Designing an antibody Fv against a molluscan fatty acid-binding protein

How can a binder cover a surface where charged side chains, greasy ones and bare backbone lie side by side, each demanding different chemistry? That is the problem at this site on the brain-like fatty acid-binding protein from Mollusca, which spans helix, strands and loops.

The target sequence: MAGLQQFVGSWQETEKDGFEEMANALGLPADKKQMYQDAHTTISYAVSGDTVTINVGLVGAPGGRQFTFKLGEHYDSADLDGSPMKSLVNVEGDKLVEKHTNQNLHGAEMNIQRWIEGDKMMVKTTCNGLSMMSKYSKID

The starting Fv: VH: QVQLVQSGAEVKKPGASVKVSCKAFGYLFTYAAIHWVRQAPGQGLEWVGWIIFGYGLARYAQKFQGRVTMTRDTSISTAYMELSRLRSDDTAVYYCARGILNLDLYLDSWGQGTMVTVSS VL: DIQMTQSPSSVSASVGDRVTIACQASQYGQVEVNWYQQRPGKAPQLLIYKTSNLHSGVPSRFSGSGSGTDFTLTINSLQPEDFATYYCQQDLWPPLTFGGGTKLEIK

In silico complex, binder last:
Amino acid sequence: MAGLQQFVGSWQETEKDGFEEMANALGLPADKKQMYQDAHTTISYAVSGDTVTINVGLVGAPGGRQFTFKLGEHYDSADLDGSPMKSLVNVEGDKLVEKHTNQNLHGAEMNIQRWIEGDKMMVKTTCNGLSMMSKYSKID
Amino acid sequence: QVQLVQSGAEVKKPGASVKVSCKAFGYLFTYAAIHWVRQAPGQGLEWVGWIIFGYGLARYAQKFQGRVTMTRDTSISTAYMELSRLRSDDTAVYYCARGILNLDLYLDSWGQGTMVTVSS
Amino acid sequence: DIQMTQSPSSVSASVGDRVTIACQASQYGQVEVNWYQQRPGKAPQLLIYKTSNLHSGVPSRFSGSGSGTDFTLTINSLQPEDFATYYCQQDLWPPLTFGGGTKLEIK
Repeated sequence: MAGLQQFVGSWQETEKDGFEEMANALGLPADKKQMYQDAHTTISYAVSGDTVTINVGLVGAPGGRQFTFKLGEHYDSADLDGSPMKSLVNVEGDKLVEKHTNQNLHGAEMNIQRWIEGDKMMVKTTCNGLSMMSKYSKID
Repeated sequence: QVQLVQSGAEVKKPGASVKVSCKAFGYLFTYAAIHWVRQAPGQGLEWVGWIIFGYGLARYAQKFQGRVTMTRDTSISTAYMELSRLRSDDTAVYYCARGILNLDLYLDSWGQGTMVTVSS
Repeated sequence: DIQMTQSPSSVSASVGDRVTIACQASQYGQVEVNWYQQRPGKAPQLLIYKTSNLHSGVPSRFSGSGSGTDFTLTINSLQPEDFATYYCQQDLWPPLTFGGGTKLEIK
């Protein structure tokens, strides 16, 4: 789909806003909050047929996690700390719309929207009525 | 490339505690996870837990919860595993090994192992 | 927790043989598998990571494959130094869980 092709490639998080407020409201332990505050993620998207492949990593770290899924179908995923999640990704207009349920945050459901503004990917994360924003720059 | 070197063998009585060290030589990234895996004589591999070296965040296998503590000293690039209230079925070789958070769960560098013998 | 079932528990083979070791995950999905070789009296060493990737320095006679719940380590043209115990381990999330091991004995 044309809406998905705009995300193909590799991206690096450069800014996040509102994380501390969200982490506090979710009751994240202090050491986990600090680790996530310091971390900046990388994500890449590739499409082959009806299959989407993402690679998720950390800026300045080797390795990463790969997930393969189809739009509109749930897939198993995990958070950086290994917490299991159920994930669902769709395209709505020019946005990626995502739902992630984390079993270790009292079944909290995180809703993520991604869209392009100029050369940036904007990411809005919403959980329990609180929102945070992240910005990603393309790295190739 | 990192090399992991562990402290020497220990002989303990039931009820005692043991603290095993694991010193890293070479680069140890802030998000490195130092895992502890044990192997009883003639048996397979059993995960004990991990610690995120840069942040001190630890996670333990349920079986060891309440008896194990994992710590580290970043100034000397050393991780520690302390197991308390030892019993004879804790007799095993204890290995430290490196991964990176939930990014790389394969353990690409292993210490030489530390034999811990628990006997009356 | 993901359980790993490994078979066979032991195998005897001759130099030059092809040996296949199986590993089954208790969870269907996006499971990958890592393989380790442990020679007697030594620490385990990473052989294959994330199902099919050969770790640096590992001979090309080793290969891994699989998907879903079923994974395989294959050794082509068995050599005397391949006498060891082999372990699979799931690469999805903690707690890390290992197969019971396969002891390979050279005839």

Numbering runs sequentially along each chain, and binder residues are marked VH or VL. Nothing here is measured; structures and outcomes alike are computed predictions.

Does VH L103Q disrupt the binder's association with the target? Yes, predicted association suffers relative to the start. The edit puts a polar amide in place of a greasy CDR-H3 leucine. Neither design has a reliable position on the target, so contacts cannot explain the loss.

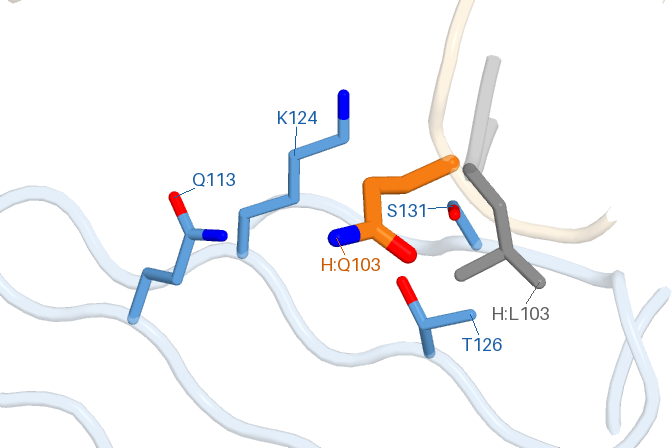
VH L103Q near target Gln113, Lys124 and Thr126, with the old binder overlaid on the new pose, the old side chain gray, the new one orange and target residues blue. In every panel, a dashed line is a polar contact in that particular model; some don't hold up in repeat predictions, and the text doesn't count them.

Does VH L103Y + VL Q30F weaken or strengthen binding? It weakens it, by prediction. Aromatic rings enter CDR-H3 and CDR-L1 together, and with the pose uncertain, neither can be singled out.

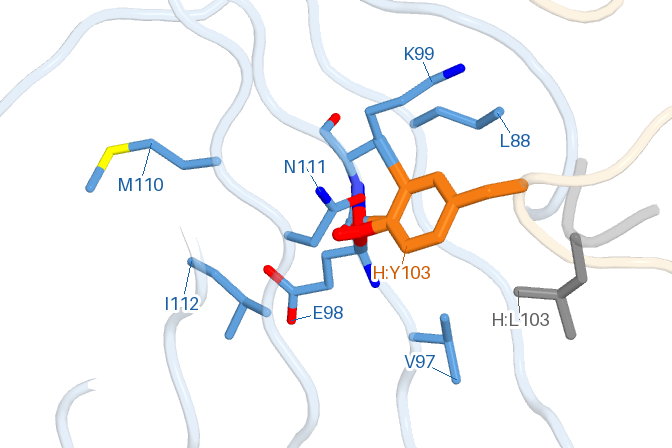
VH L103Y near target Val97, Lys99 and Met110, with the old binder overlaid on the new pose.

Does VH L57R sacrifice binding strength? Yes, modelled strength falls. A long, positive side chain replaces leucine in CDR-H2, with no dependable picture of what it meets.

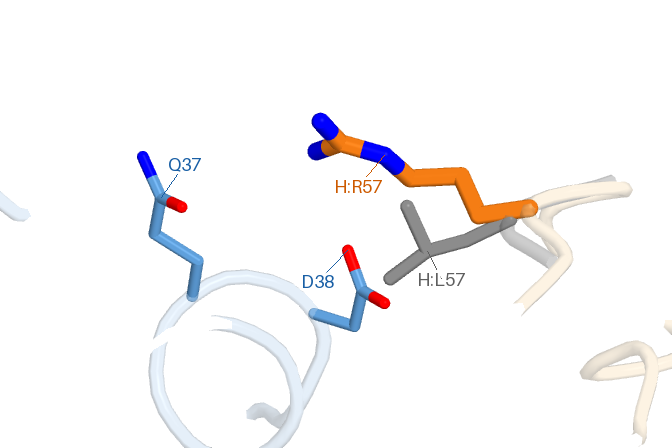
VH L57R near target Gln37 and Asp38, with the old binder overlaid on the new pose.

Does VH Y55F disrupt association? Yes, it is expected to. This CDR-H2 residue keeps its ring and loses its hydroxyl. That suggests a use for the hydroxyl, though no partner can be assigned at this step.

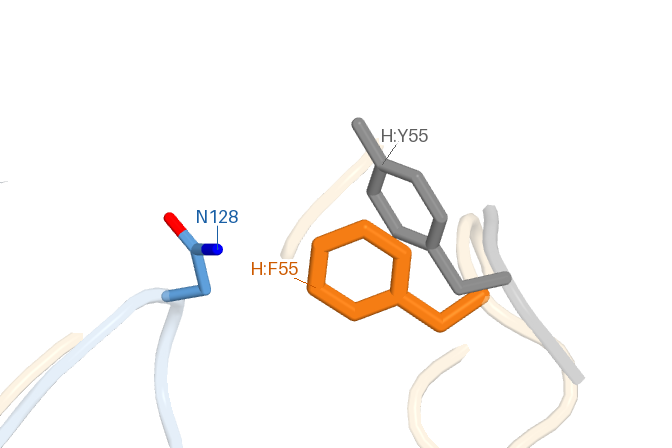
VH Y55F near target Asn128, with the old binder overlaid on the new pose.

Does VH Y31W + VH Y55V weaken or strengthen binding? Predicted binding weakens. The CDR-H1 ring grows while the CDR-H2 ring gives way to a small branched group, and their effects cannot be separated.

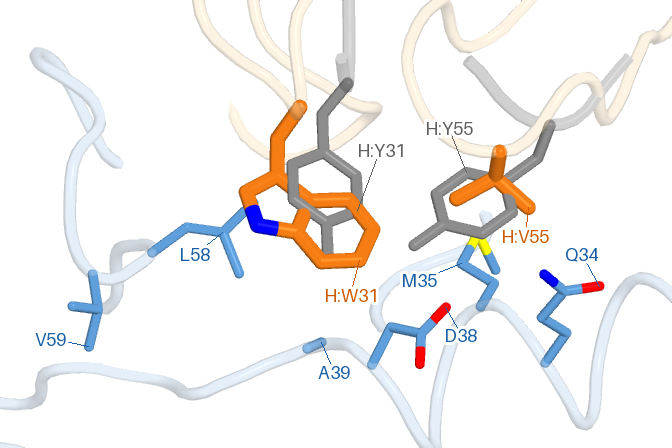
VH Y31W + VH Y55V with target Gln34, Met35, Asp38 and Leu58.

Does VH L57S sacrifice binding strength? Yes, computed strength drops. Serine offers much less nonpolar surface than leucine, but the placement is too doubtful to reveal a lost contact.

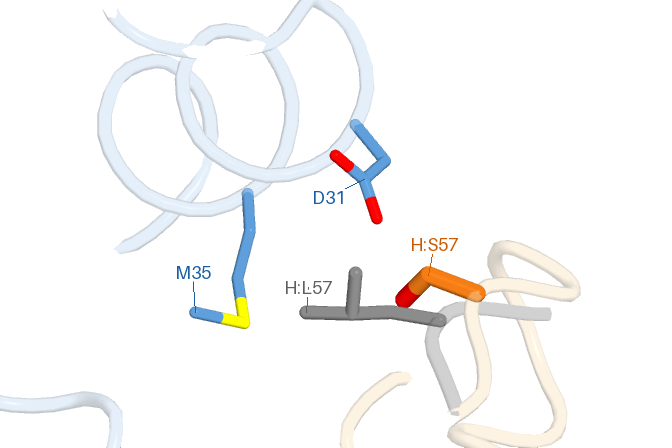
VH L57S with target Asp31 and Met35.

Does VH N102E disrupt association? Yes, modelled association is poorer. A neutral CDR-H3 amide becomes a longer, negative side chain, and the binder still has no settled position.

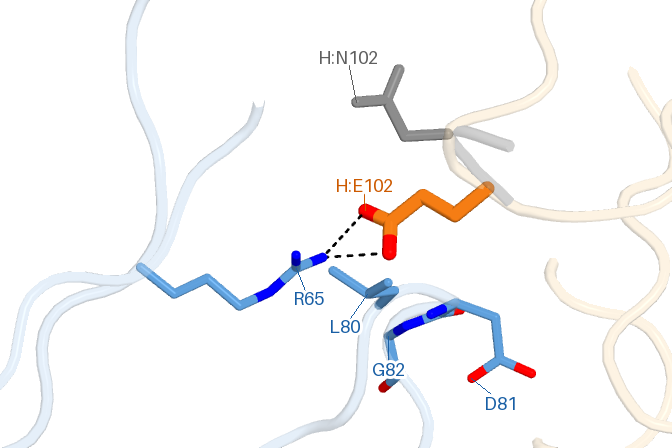
VH N102E near target Arg65, Leu80 and Asp81, with the old binder overlaid on the new pose.

Does VH L57I weaken or strengthen binding? It is predicted to weaken it. Isoleucine is about as greasy as leucine but branches nearer the backbone. Since arginine and serine also lose, shape may matter here as well as polarity.

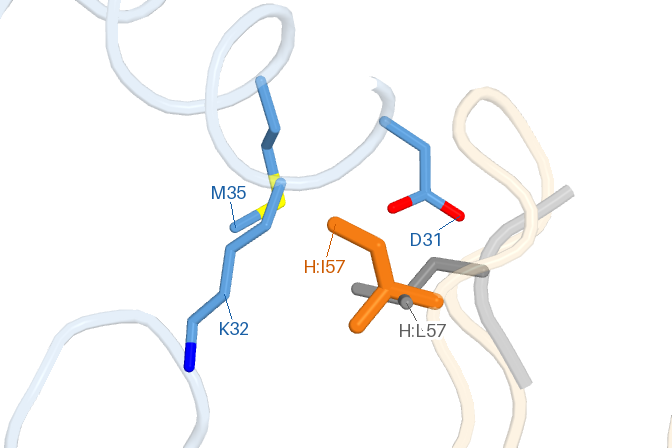
VH L57I with target Asp31, Lys32 and Met35.

Does VH Y55H + VH L103Q sacrifice binding strength? Yes, expected strength declines. Both positions become more polar, again without a trustworthy pose. The glutamine already loses by itself, so the histidine's share is unknown.

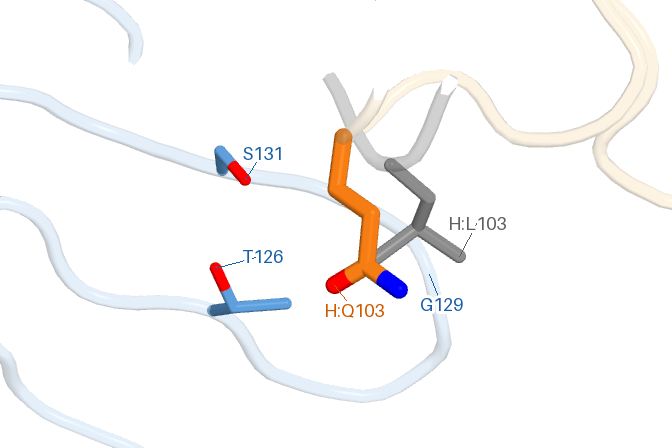
VH L103Q near target Thr126, Gly129 and Ser131, with the old binder overlaid on the new pose.

Does VH Y31N disrupt association? Yes, according to the prediction. A short amide replaces the CDR-H1 ring, with no reliable contacts to interpret. The start remains the best design so far.

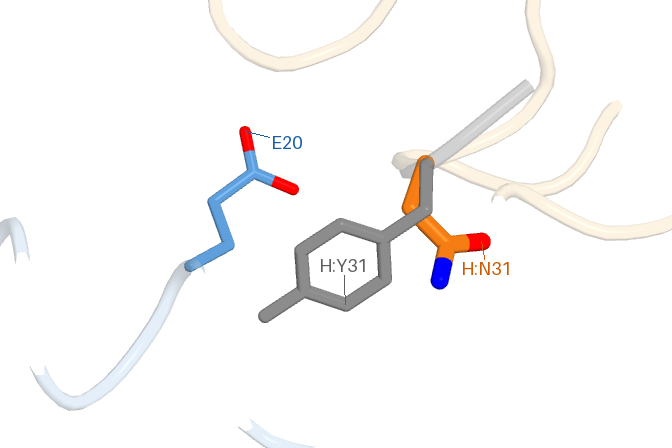
VH Y31N near target Glu20, with the old binder overlaid on the new pose.

Does VL P94L weaken or strengthen binding? It greatly strengthens predicted binding, and the edit is carried forward. Where the proline design has no convincing placement, VL Leu94 in CDR-L3 rests against target Gly82, and their backbones share a hydrogen bond. Proline restricts its backbone and lacks an amide hydrogen, so replacing it plausibly lets the loop fit this exposed glycine. The gain may owe as much to losing proline as to adding leucine.

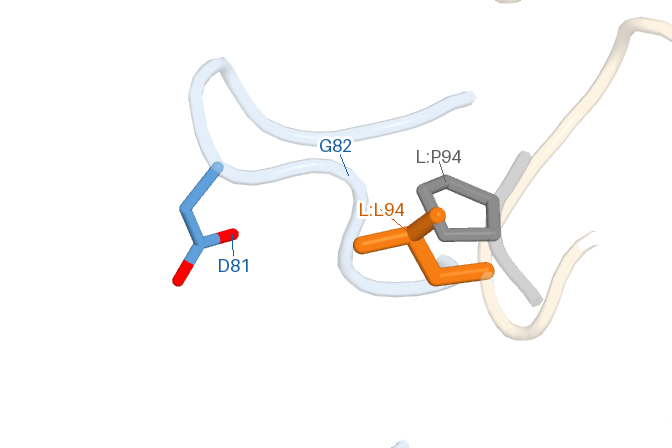
VL P94L with target Asp81 and Gly82.

Does VL Q30A + VL L92R sacrifice binding strength? Yes, computed strength falls below that of the best design so far. VL Gln30 lies against target Phe67 and Asp76 and hydrogen-bonds to the backbone of target Thr68; alanine keeps no lasting contact. In CDR-L3, VL Leu92 only grazes the target, whereas arginine presses against target Arg65 and Phe67 and bonds to the backbone of target Asp76. Its own backbone bonds to target Arg65, but the positive charges end up close together.

Nearby, VL Trp93 gains packing and VH Arg59 switches a hydrogen bond from target Ser83 to Gly82, while VL Gln27 and VL Leu94 lose their bonds to target Asp76 and Gly82, respectively. Repulsion and lost bonds may outweigh the additions, though neither edit is isolated.

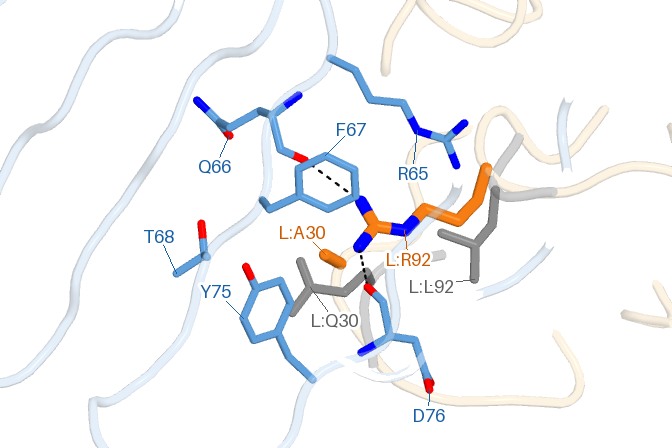
VL Q30A + VL L92R with target Arg65, Phe67, Thr68 and Asp76.

Does VH D104I disrupt association? No, modelled association is strongly promoted, and this becomes the best design so far. The CDR-H3 aspartate hardly reaches target Gly63, Gly64 and Arg65, while isoleucine settles against target Pro62 and Gly63. The backbone of VH Asn102 also gains hydrogen bonds to target Arg65 and the backbone of target Leu80. A proline and glycine surface probably suits a nonpolar group better than a carboxylate, which is costly to strip of water and forms no salt bridge here.

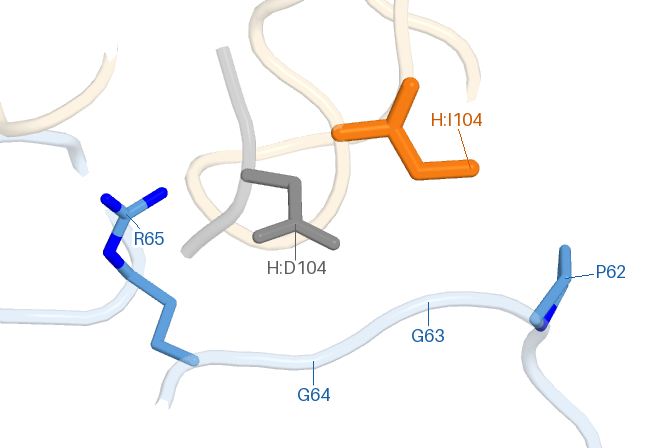
VH D104I with target Pro62, Gly63, Gly64 and Arg65.

Does VH L103A weaken or strengthen binding? It sharply weakens predicted binding, so leucine stays. Alanine preserves the backbone hydrogen bond with target Gly64 but gives up leucine's packing against target Leu58, Gly64 and Leu80. VH Tyr31 also leaves target Met35, and VL Asp91 loses its salt bridge to target Arg65. New contacts from VH Leu101 to target Leu58 and from VH Asn102 to target Arg65 do not compensate. The leucine appears to be a hydrophobic anchor that also steadies other parts of the interface.

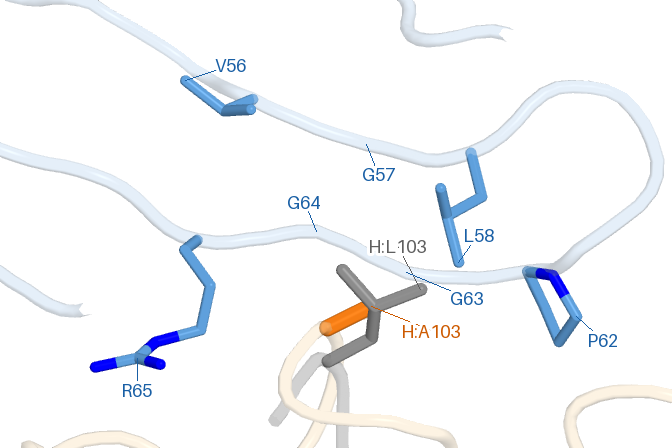
VH L103A with target Gly57, Leu58, Gly63 and Gly64.

Does VH L57Y + VL Q30N sacrifice binding strength? No, expected strength improves, and both edits are kept. VH Tyr57 retains leucine's contacts with target Asp31, Lys32 and Met35, and reaches target Asp81 with packing and a hydrogen bond. The shorter VL Asn30 still meets target Phe67 and the Thr68 backbone, and trades packing against target Asp76 for a bond to its backbone. VL Gln27 now leans on that aspartate too. Each edit adds a polar link while keeping most old contacts, so either or both could explain the gain.

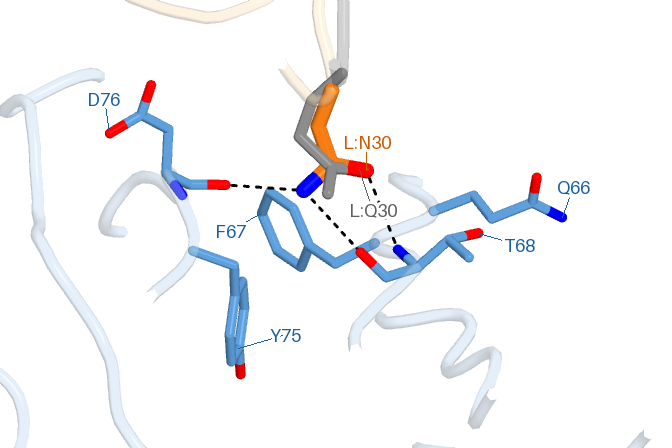
VL Q30N with target Phe67, Thr68 and Asp76.

Does VH F29Y disrupt association? No, predicted association is about the same, and phenylalanine stays. With the added hydroxyl, this CDR-H1 ring shifts from target Gly60 and Ala61 to Pro62, apparently exchanging one loop contact for another of similar worth.

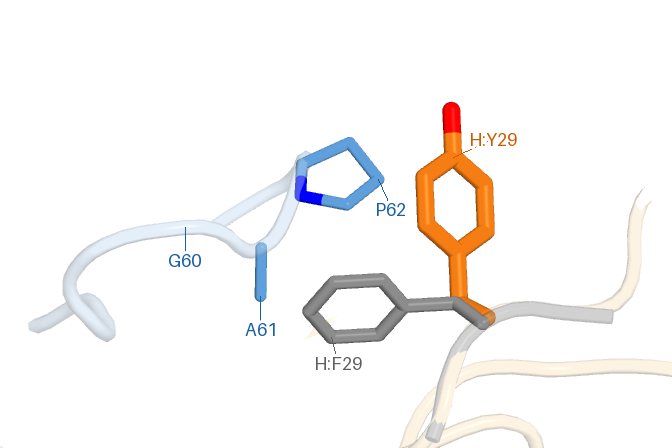
VH F29Y with target Gly60, Ala61 and Pro62.

Does VH N102Y + VL L94K weaken or strengthen binding? Computed binding weakens greatly, and neither edit is kept. VH Asn102 sits against target Arg65, Leu80 and Gly82. Tyrosine instead meets target Met35, Tyr36, Leu58 and Leu80, and the position's backbone hydrogen bonds disappear. VL Lys94 keeps leucine's hold on target Gly82 and also touches Asp81. Although the VL Leu92 backbone gains a bond to target Arg65, VH Arg59 loses its salt bridge to target Asp81 and its hydrogen bonds to Asp81 and Ser83. The bulky ring may displace CDR-H3, or the lysine may disturb VH Arg59; this step cannot tell which.

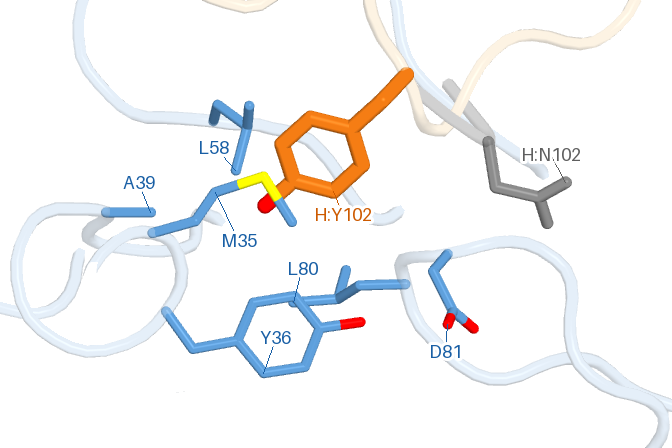
VH N102Y near target Met35, Tyr36, Leu58 and Leu80, with the old binder overlaid on the new pose.

The best design overall carries VH L57Y + VH D104I + VL Q30N + VL P94L. It ranks far above the start and has a confidently predicted interface.

Its sequence: VH: QVQLVQSGAEVKKPGASVKVSCKAFGYLFTYAAIHWVRQAPGQGLEWVGWIIFGYGYARYAQKFQGRVTMTRDTSISTAYMELSRLRSDDTAVYYCARGILNLILYLDSWGQGTMVTVSS VL: DIQMTQSPSSVSASVGDRVTIACQASQYGNVEVNWYQQRPGKAPQLLIYKTSNLHSGVPSRFSGSGSGTDFTLTINSLQPEDFATYYCQQDLWLPLTFGGGTKLEIK

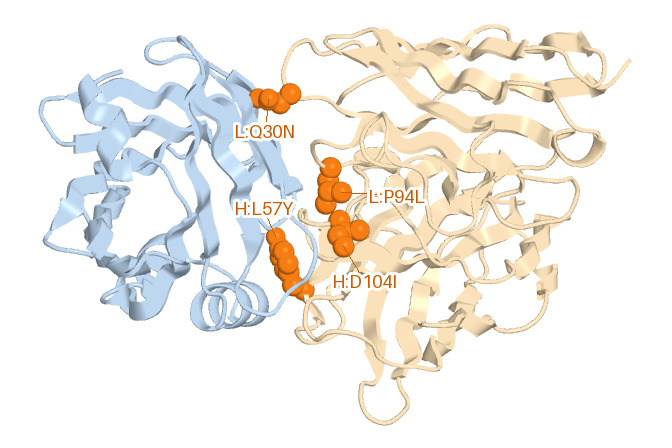
The final complex, with the target pale blue, the binder pale orange and side chains that differ from the start as orange spheres.

What does this target want from a binder? The predictions favor a nonpolar center in CDR-H3: VH Leu103 against target Leu58 and Leu80, VH Ile104 against target Pro62 and Gly63, and VH Leu101 against target Met35 and Leu80. They also favor backbone pairing, from VH Asn102, VH Leu103 and VL Leu94 to target Leu80, Gly64 and Gly82, respectively.

Around that center, the favored design gathers VH Tyr31, Tyr55 and Tyr57 on target Met35, with VH Tyr55 bonding to target Asp38 and VH Tyr57 to target Asp81. An amide at VL 30 reaches the target's strand backbone. Salt bridges join VH Arg59 to target Asp81 and VL Asp91 to target Arg65, while VH 29 accepts phenylalanine or tyrosine.

The predictions most clearly disfavor proline at VL 94, aspartate at VH 104 and trimming VH 103 to alanine. With less certainty, because these edits come in pairs, they disfavor arginine at VL 92 beside target Arg65, alanine at VL 30, a bulky ring at VH 102 and lysine at VL 94.